The target was an HTH-type transcriptional regulator from Verrucomicrobiota.

Target sequence: MTAPNQPQQLASWEVAMIDSFVRAATLIGLPRSIGEIYGLLYCSPDPLTFDEIEARLGISRGSVSGGLKTLRQLGAVKLQYAPGSRKDHYVPELSMERLVRGFIADQFTPHLESSVERLDAIETELADEPDAARRQHASQRLNTLRTWRRRAEKLLPIVLAVLGGGRALLSKGEDSPANIV

Starting antibody Fv, numbered sequentially along each chain: VH: QVQLQESGPGLVKPSETLSLTCTVSGGSISGYFLSWIRQPPGKGLEWIGYINHNRRTNYNPSLKSRVTISVDTAKNQFSLNLNSVTAADTAVYYCARYGSGDYSDSDEDYETVVWGQGTPVTVSS VL: DIVMTQSPLSLPVTPGEPASMSCRSSQSVLQSIAPGNYDWYLQKPGQSPQLLIYLDSHRASGVSDRFSGSGSGTNFTLKISRVEAEDVGVYYCMQDFDSVYTFGPGTKVDIK

Co-folded model of the target and the binder:
Amino acid sequence: MTAPNQPQQLASWEVAMIDSFVRAATLIGLPRSIGEIYGLLYCSPDPLTFDEIEARLGISRGSVSGGLKTLRQLGAVKLQYAPGSRKDHYVPELSMERLVRGFIADQFTPHLESSVERLDAIETELADEPDAARRQHASQRLNTLRTWRRRAEKLLPIVLAVLGGGRALLSKGEDSPANIV
Amino acid sequence: QVQLQESGPGLVKPSETLSLTCTVSGGSISGYFLSWIRQPPGKGLEWIGYINHNRRTNYNPSLKSRVTISVDTAKNQFSLNLNSVTAADTAVYYCARYGSGDYSDSDEDYETVVWGQGTPVTVSS
Amino acid sequence: DIVMTQSPLSLPVTPGEPASMSCRSSQSVLQSIAPGNYDWYLQKPGQSPQLLIYLDSHRASGVSDRFSGSGSGTNFTLKISRVEAEDVGVYYCMQDFDSVYTFGPGTKVDIK
């Protein structure tokens, strides 16, 4: 059954915990509602329904709907079966590796892949620059950007290995991710 | 059925505070989002802000410094105060109630929205 | 701040034919990760707005199945499968993003 619709349903420690997740979400450019929903689920000992999330947080239904869709797409929130209820119940993903991997796969990797095409398009446009000195300078800057992109691409697996308990993944040593090479 | 009615002065002098009240009949304000929206003459809609069941408010960033929305549960009413008005605040002001109520235990939940009839407010010396 | 646009701003229609209008939001690349939800309202002449579509594609109670909403990301479309004379008025999209509501400028639908 749903929780009572009461003012201040959240304890002070829950508010502080949720605020920490809101600050983290905001730091990486995500809406506040993402941090609020994940933080609430993180604090909750039980799975929560859509209506329970809305009631406890007091954010708009569109924010809950959009936030849950996004969190599920990122793998940060999962559905859990609730016997005796037809409503979806939500729980947080707790593995840092899976959280970071989900975010990277959804939001970062496609941008890295498309960035090659963007850099190539810039190089093509640069061929039309009539001033040779400006063209040379811009080519040097473009090469610097290609280097930065390549370094970012190579750092991602290392970050994931560290977050996922690192040494077990790195000590296998033989893995050669095809999409990084 | 649920009806919302705006009330308040239709004429407000510049620099004064615009105060409006929305009275809800045939239903409750508890458990809902309670919003104010305005429409300047011949123009589109502009959301002003809401207050929800947790007394949490959120306001249009362009108006936030001048807006206060409050609720009186005992009278089944909610109110808008807009400070320091100018001619640009001349509009029809609507109140609205959003949401599904206190809670729902079914997958057939859907949003209900009830608007007031609107009350014209003119800001003029 | 989110800037909403609607296209077209004026839409002359013929009864019995389909009509379509769109709504677009100025969101950053990272905001496309967690897009807002869209509602559609119709304001008939002399009336208060009425909800047609909520949460992108759900029809409000009592709304004809001639109306449908669809879209993704920052682009959303309202379609009327067969226009009727009572459909005239101004159609507003509204984005709910992070509990801030932003209305578009409206699409005025008139009979030719």

Nothing here was measured; every structure and every effect on binding is a prediction.

## Design 1

VL CDR-L3 received two swaps, F to R at position 97 and D to I at position 98. Both old residues lay against target P31, and D98 also hydrogen-bonded to target R32 and S33. The takeaway was that predicted binding deteriorated sharply. No reliable pose emerged, but isoleucine's inability to replace the aspartate's side-chain hydrogen bonds may have contributed. The starting design was retained.

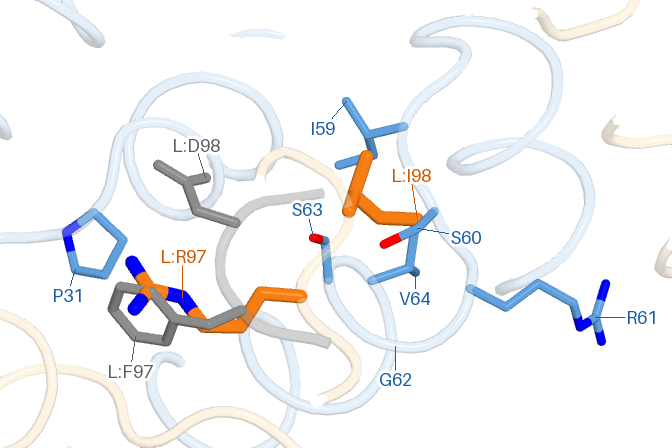
VL D98 to I and F97 to R, overlaid on the earlier pose near target P31 and S63, with old side chains gray, new ones orange and target residues blue. Dashes in these pictures mark polar contacts in a single prediction; the text goes by what most predictions agree on, which may be fewer bonds.

## Design 2

The swaps were Y to I at VH position 103, which had no stable target contact, and Y to S at VL position 101, which rested on target S60. The change hurt predicted binding and was dropped. The complex could not be modelled with confidence, although serine was probably too small to cover target S60 as the ring had.

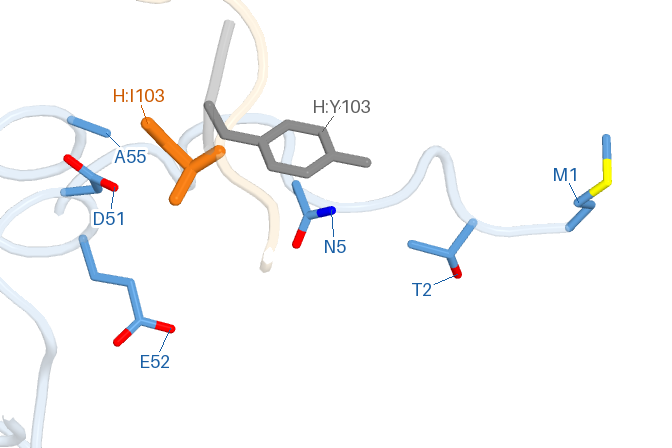
VH Y103 to I, with target D51, E52 and A55.

## Design 3

In VL, L to V at position 55 accompanied D to S at position 96. L55 grazed target R61, G62 and S65, while D96 hydrogen-bonded to target S60 and the G62 backbone. The resulting Fv was predicted to bind far more loosely than the starting design and was discarded. Its placement was uncertain; the shorter serine may have been unable to bridge both of the aspartate's partners.

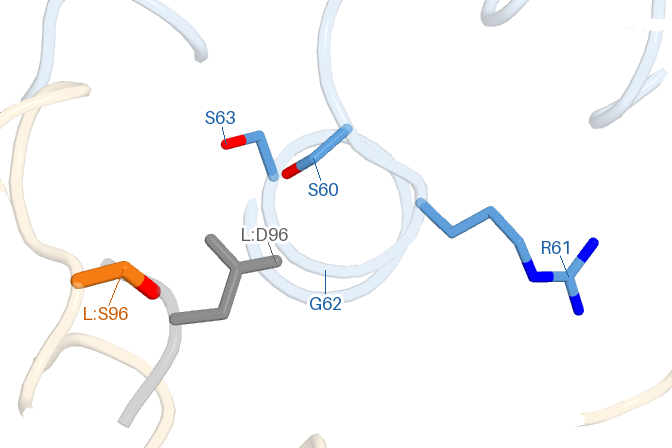
VL D96 to S, with target S60 through S63.

## Design 4

This design combined S to W at VH position 104 with I to E at VL position 33. The S104 backbone bonded to target K87; I33 touched target L30 and Q107 and made a backbone hydrogen bond to target T70. The pair was predicted to weaken binding and was not kept. With no dependable pose, tryptophan's bulk and a charge beside nonpolar target L30 both remained possible causes.

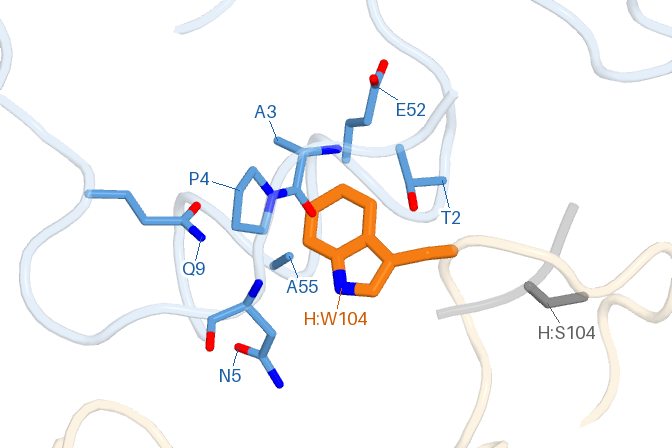
VH S104 to W, overlaid on the earlier pose near target P4, N5 and E52.

## Design 5

VL was altered by P to F at position 35 and S to N at position 99. P35 only brushed target G66 and T70, whereas S99 hydrogen-bonded to target S60 and S63. The swaps appeared beneficial to predicted binding, and this became the best design so far.

VL F35 lay along the target helix at G66, K69, T70 and Q73 and bonded to T70 through its backbone, while VL A34 lost its contact with that threonine. VL N99 preserved the serine's bonds and also reached target I59. Fuller surface coverage by either residue could explain the gain.

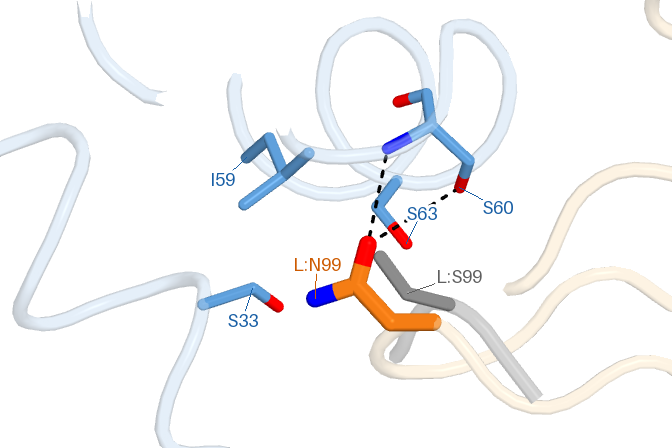
VL S99 to N, with target S33, I59, S60 and S63.

## Design 6

F to M at VH position 33 was paired with D to P at VL position 98. F33 covered target I59 and S60, and D98 touched target P31 and hydrogen-bonded to R32 and S33. The upshot was a large deterioration in predicted binding, so neither swap was kept. No trustworthy pose was found. Proline offers no side-chain hydrogen bonds and may have distorted the loop, though losing the VH ring could also have mattered.

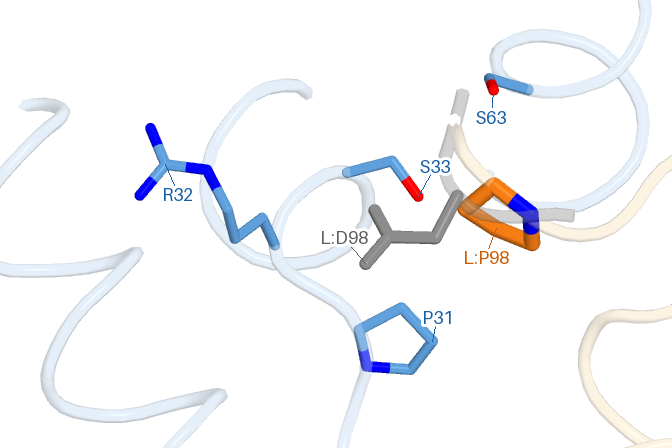
VL D98 to P, with target P31, R32, S33 and S63.

## Design 7

VH CDR-H2 received H to F at position 53 and R to G at position 56. H53 bonded to the backbone of target A55; R56 formed a salt bridge with target E36 and bonded to the target L57 backbone. The change badly hurt predicted binding and was rejected. The binding mode was unresolved, but neither replacement has a polar side chain to sustain those interactions, a plausible cause.

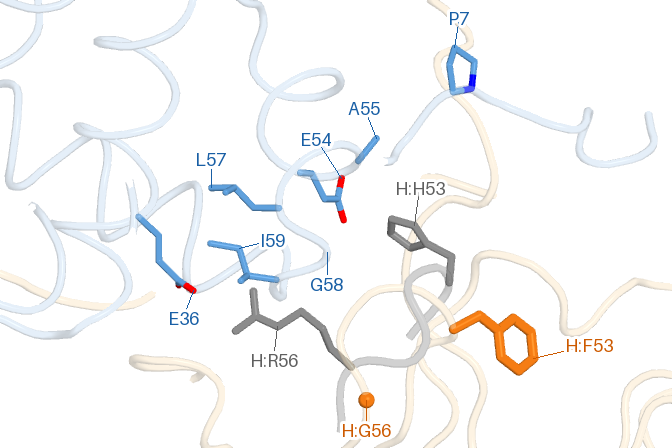
VH H53 to F and R56 to G, with target E36, A55 and L57.

## Design 8

The swaps were S to R at VH position 106, which skimmed target K87, and F to N at VL position 35, which covered target G66, K69, T70 and Q73. This Fv was predicted to bind about as tightly as design 5, which remained the best design so far.

VH R106 stayed peripheral. VL N35 still touched target G66 and K69, kept the backbone bond to T70 and added a side-chain bond to it, which perhaps offset the lost aromatic surface.

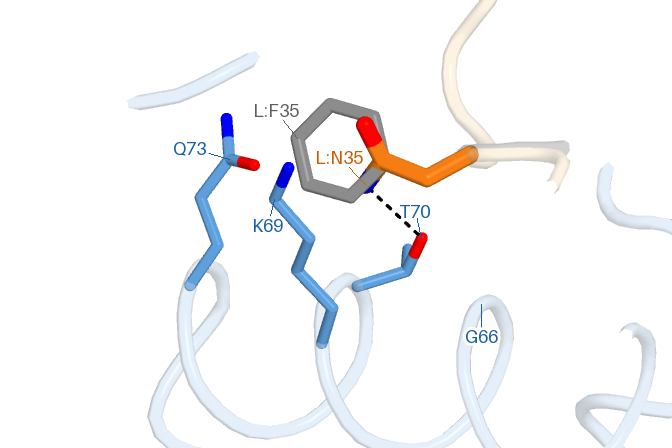
VL F35 to N, with target G66, K69, T70 and Q73.

## Design 9

R to L at VH position 56 replaced the partner of target E36 and L57, and F to V at VL position 35 replaced the ring on the target helix around T70. Together they were predicted to weaken binding greatly and were dropped. The Fv could not be placed reliably. As in design 7, removing the salt bridge was a likely factor, although valine's short reach could have added to the loss.

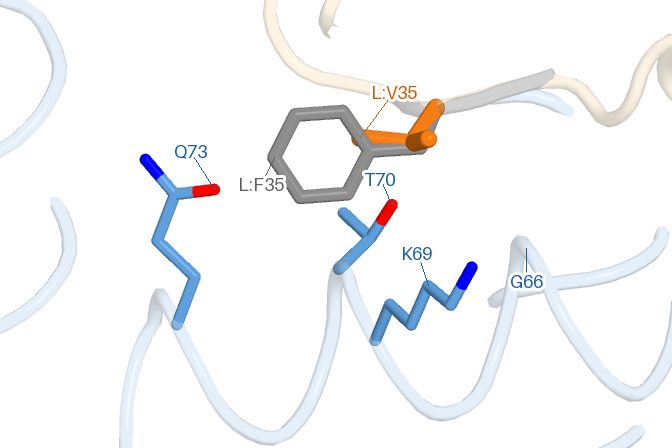
VL F35 to V, with target G66, K69, T70 and Q73.

## Design 10

This design carried Y to D at VH position 103 and N to T at VL position 37. Y103 by then touched target P7, D51 and A55, while N37 met target G62 and hydrogen-bonded to S65. The pair appeared beneficial to computed binding, and both swaps were carried forward.

VH D103 made no lasting contact, VL T37 sat against target G62 and S65, and VH Y50 gained contact with target S60. Compact threonine may have suited that helix, but the contacts did not clearly explain the improvement.

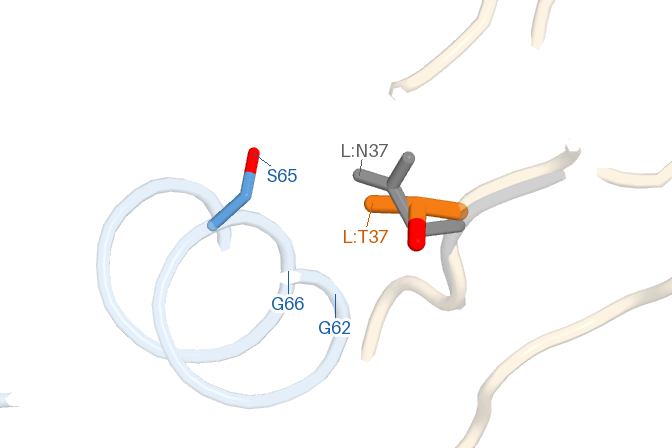
VL N37 to T, with target G62, S65 and G66.

## Design 11

H to R at VH position 53 came with F to A at VL position 35. H53 touched target P7 and bonded to the A55 backbone, and F35 still spanned the target helix from G66 to Q73. The takeaway was that predicted binding deteriorated, leaving design 10 in place.

VH R53 exchanged the histidine's contacts for a salt bridge with target E54, VL A35 kept only the backbone bond to target T70, and VH Y50 lost its packing on target S60. The new charge pair apparently could not make up for these losses.

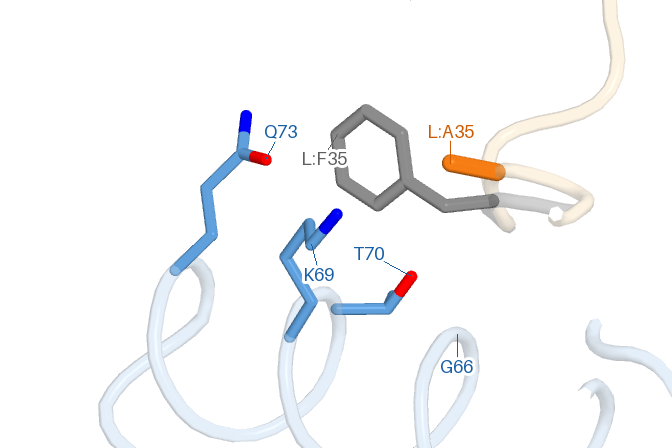
VL F35 to A, with target G66, K69, T70 and Q73.

## Design 12

The swaps were E to L at VH position 111 and Q to F at VL position 31, neither of which had consistently touched the target. The change was roughly neutral for predicted binding and was not adopted.

VH L111 grazed target R61, and VL F31 met target Q107 through packing and a backbone hydrogen bond. VL I33 shifted from target L30 to T70 and VL F35 reached target P31 and I34, but VH Y50 and H53 lost contacts. Gains and losses may have cancelled.

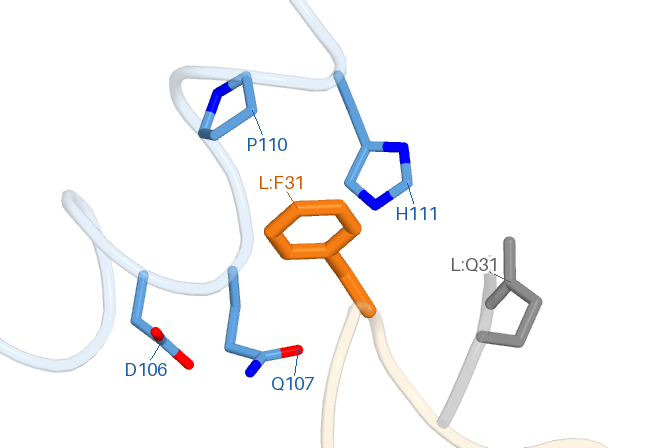
VL Q31 to F, with the old binder overlaid on the new pose near target D106, Q107, P110 and H111.

## Design 13

Q to F at VL position 31 recurred, now with I to V at VH position 29. Both old residues lacked stable target contacts. The swaps were predicted to leave binding essentially unchanged, and design 10 remained the best design so far.

VH V29 stayed out of the interface, while VL F31 lay against target F103 and Q107 and again bonded to Q107. Other contacts formed, including a bond from VL S32 to target H111, but losses at VH Y50 and VL I33 and A34 possibly balanced them.

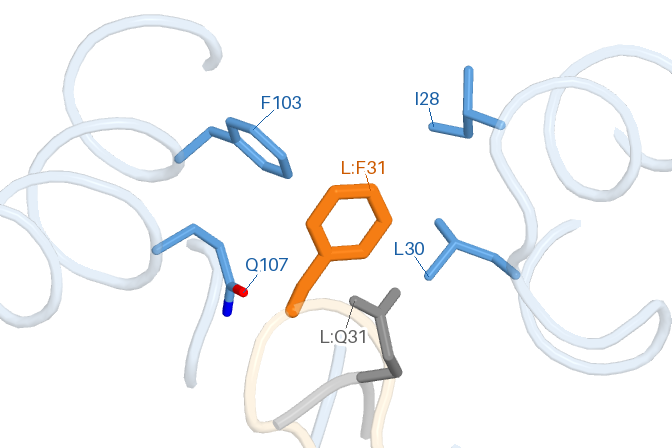
VL Q31 to F, with the old binder overlaid on the new pose near target I28, L30, F103 and Q107.

## Design 14

VH received N to A at position 52 and E to L at position 111. N52 touched target G58 and bonded to its backbone, whereas E111 had no regular partner. The pair appeared inconsequential for predicted binding and was set aside. VH A52 still touched target G58, and VH L111 skimmed target R61. The asparagine's bond was perhaps dispensable, or was offset by the loss of an unfavorable approach between VH D109 and target D51.

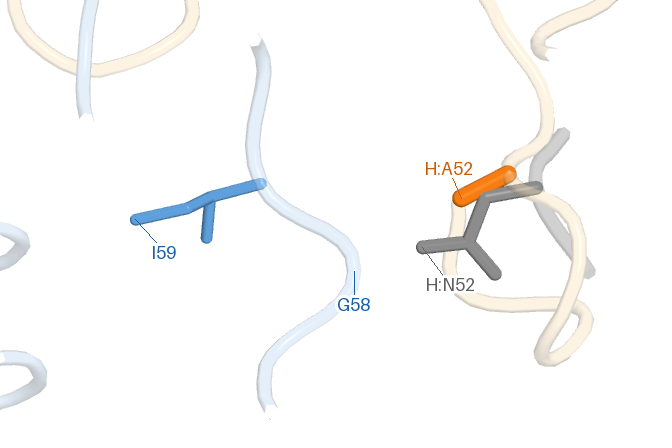
VH N52 to A, with target G58 and I59.

## Design 15

VL CDR-L1 took three swaps: L to I at position 30, Q to F at position 31 and G to A at position 36. None of the old residues engaged the target persistently. The upshot was that predicted binding improved, and all three were carried forward.

VL F31 rested on target F103 and Q107, VL I30 brushed target G29 and Q107, and VL A36 had no stable partner. VL F35 gained target P31, I34 and G67, although VH Y50 and VL I33 and A34 lost contacts. Because F31 had twice appeared without a gain, the accompanying swaps may have helped by reshaping the loop.

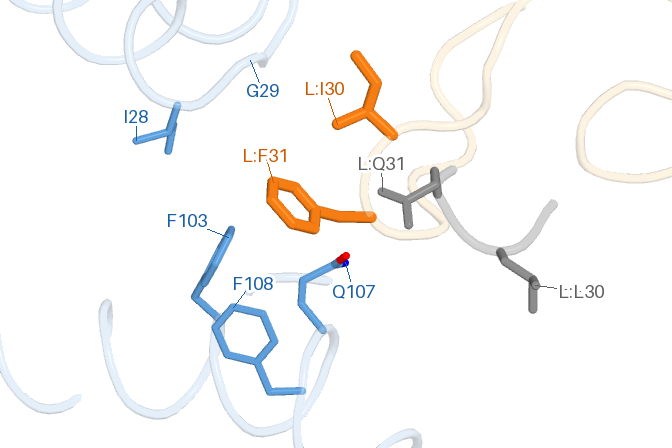
VL Q31 to F and L30 to I, with target G29, F103 and Q107.

## Design 16

D to F at VH position 107 was combined with F to L at VL position 35 and F to V at VL position 97. D107 formed a salt bridge with target R86, F35 touched target P31, S33, I34, G66 and G67, and F97 lay on target P31. The change severely hurt predicted binding, so design 15 was retained.

VH F107 touched target R86 without the charge pairing. VL L35 contacted target P31, I34, G66 and T70, and VL V97 left target P31 and only grazed S63. The missing salt bridge and the smaller VL side chains could each have contributed.

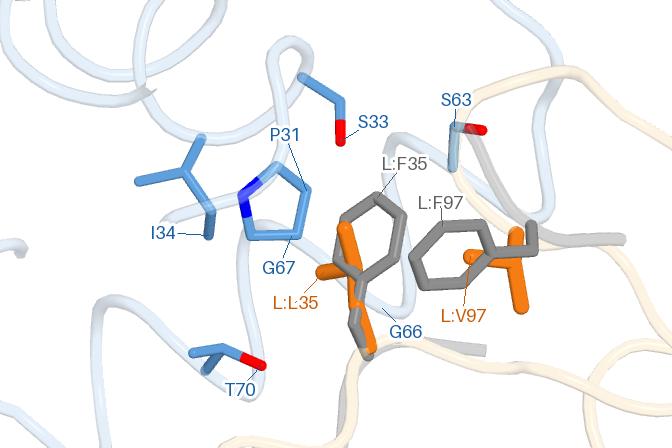
VL F35 to L and F97 to V, with target P31, I34, S63 and G66.

## Design 17

VH CDR-H2 received Y to F at position 50 and N to A at position 52. Y50 made marginal contact with target S60, and N52 touched and hydrogen-bonded to target G58. The resulting Fv was predicted to bind more tightly than the best design so far, and both swaps were kept.

VH F50 settled against target S60, VH A52 stayed on target G58, and VH N54 moved its hydrogen bond from the backbone of target R56 to that of L57. Trimming both side chains may have allowed a closer fit. The neutral result with A52 in design 14 suggested a role for F50, though it was never tested alone.

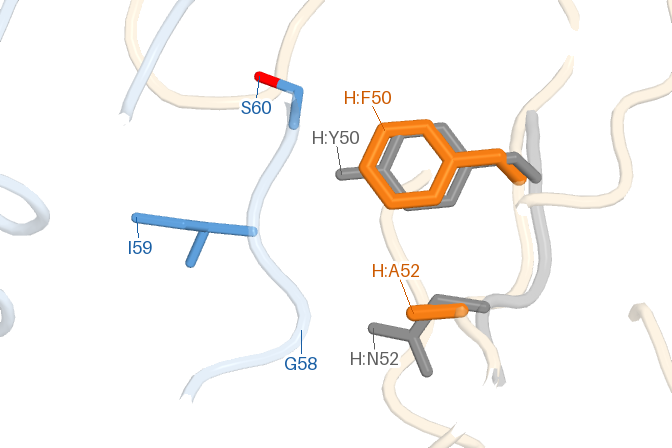
VH N52 to A and Y50 to F, with target G58, I59 and S60.

## Final design and target preferences

Design 17 was the best overall, with predicted binding far better than at the start. It carried the swaps to F50, A52 and D103 in VH and to I30, F31, F35, A36, T37 and N99 in VL.

Final sequence: VH: QVQLQESGPGLVKPSETLSLTCTVSGGSISGYFLSWIRQPPGKGLEWIGFIAHNRRTNYNPSLKSRVTISVDTAKNQFSLNLNSVTAADTAVYYCARYGSGDDSDSDEDYETVVWGQGTPVTVSS VL: DIVMTQSPLSLPVTPGEPASMSCRSSQSVIFSIAFATYDWYLQKPGQSPQLLIYLDSHRASGVSDRFSGSGSGTNFTLKISRVEAEDVGVYYCMQDFDNVYTFGPGTKVDIK

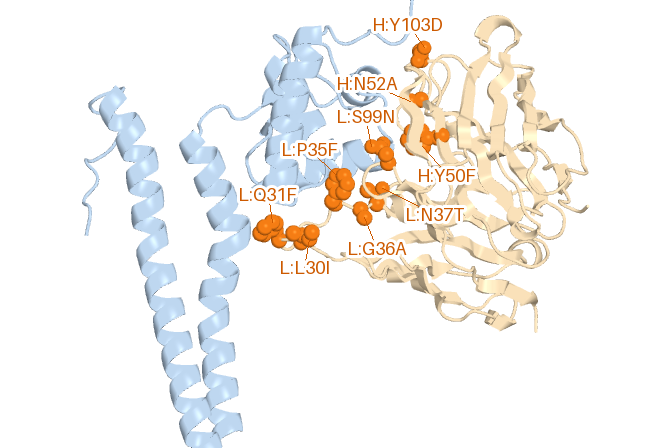
The whole final complex, with the target pale blue, the binder pale orange and side chains that differ from the start as orange spheres.

Because swaps always came in groups, preferences at single positions were inferred. The predictions favored short hydrogen-bonding side chains in CDR-L3: VL D96 and N99 against target S60, G62 and S63, and VL D98 against target R32 and S33. Around these they favored aromatic rings, with VH F33, VH F50 and VL Y101 on the target loop at G58 to S60, and VL F97 on target P31. Alanine sufficed at VH position 52, and VH R56 supplied a positive partner for target E36.

In CDR-L1, the predictions favored VL F35 between target P31, I34 and the glycines G66 and G67, although a design with asparagine there had done about as well earlier. They also favored nonpolar VL I33, compact VL T37 and, when accompanied by VL I30 and A36, VL F31 against target F103 and Q107.

The predictions argued against replacing VL D96 or D98 or VH H53, R56 or D107, against a negative charge at VL position 33, and against exchanging the interface rings for aliphatic side chains or serine.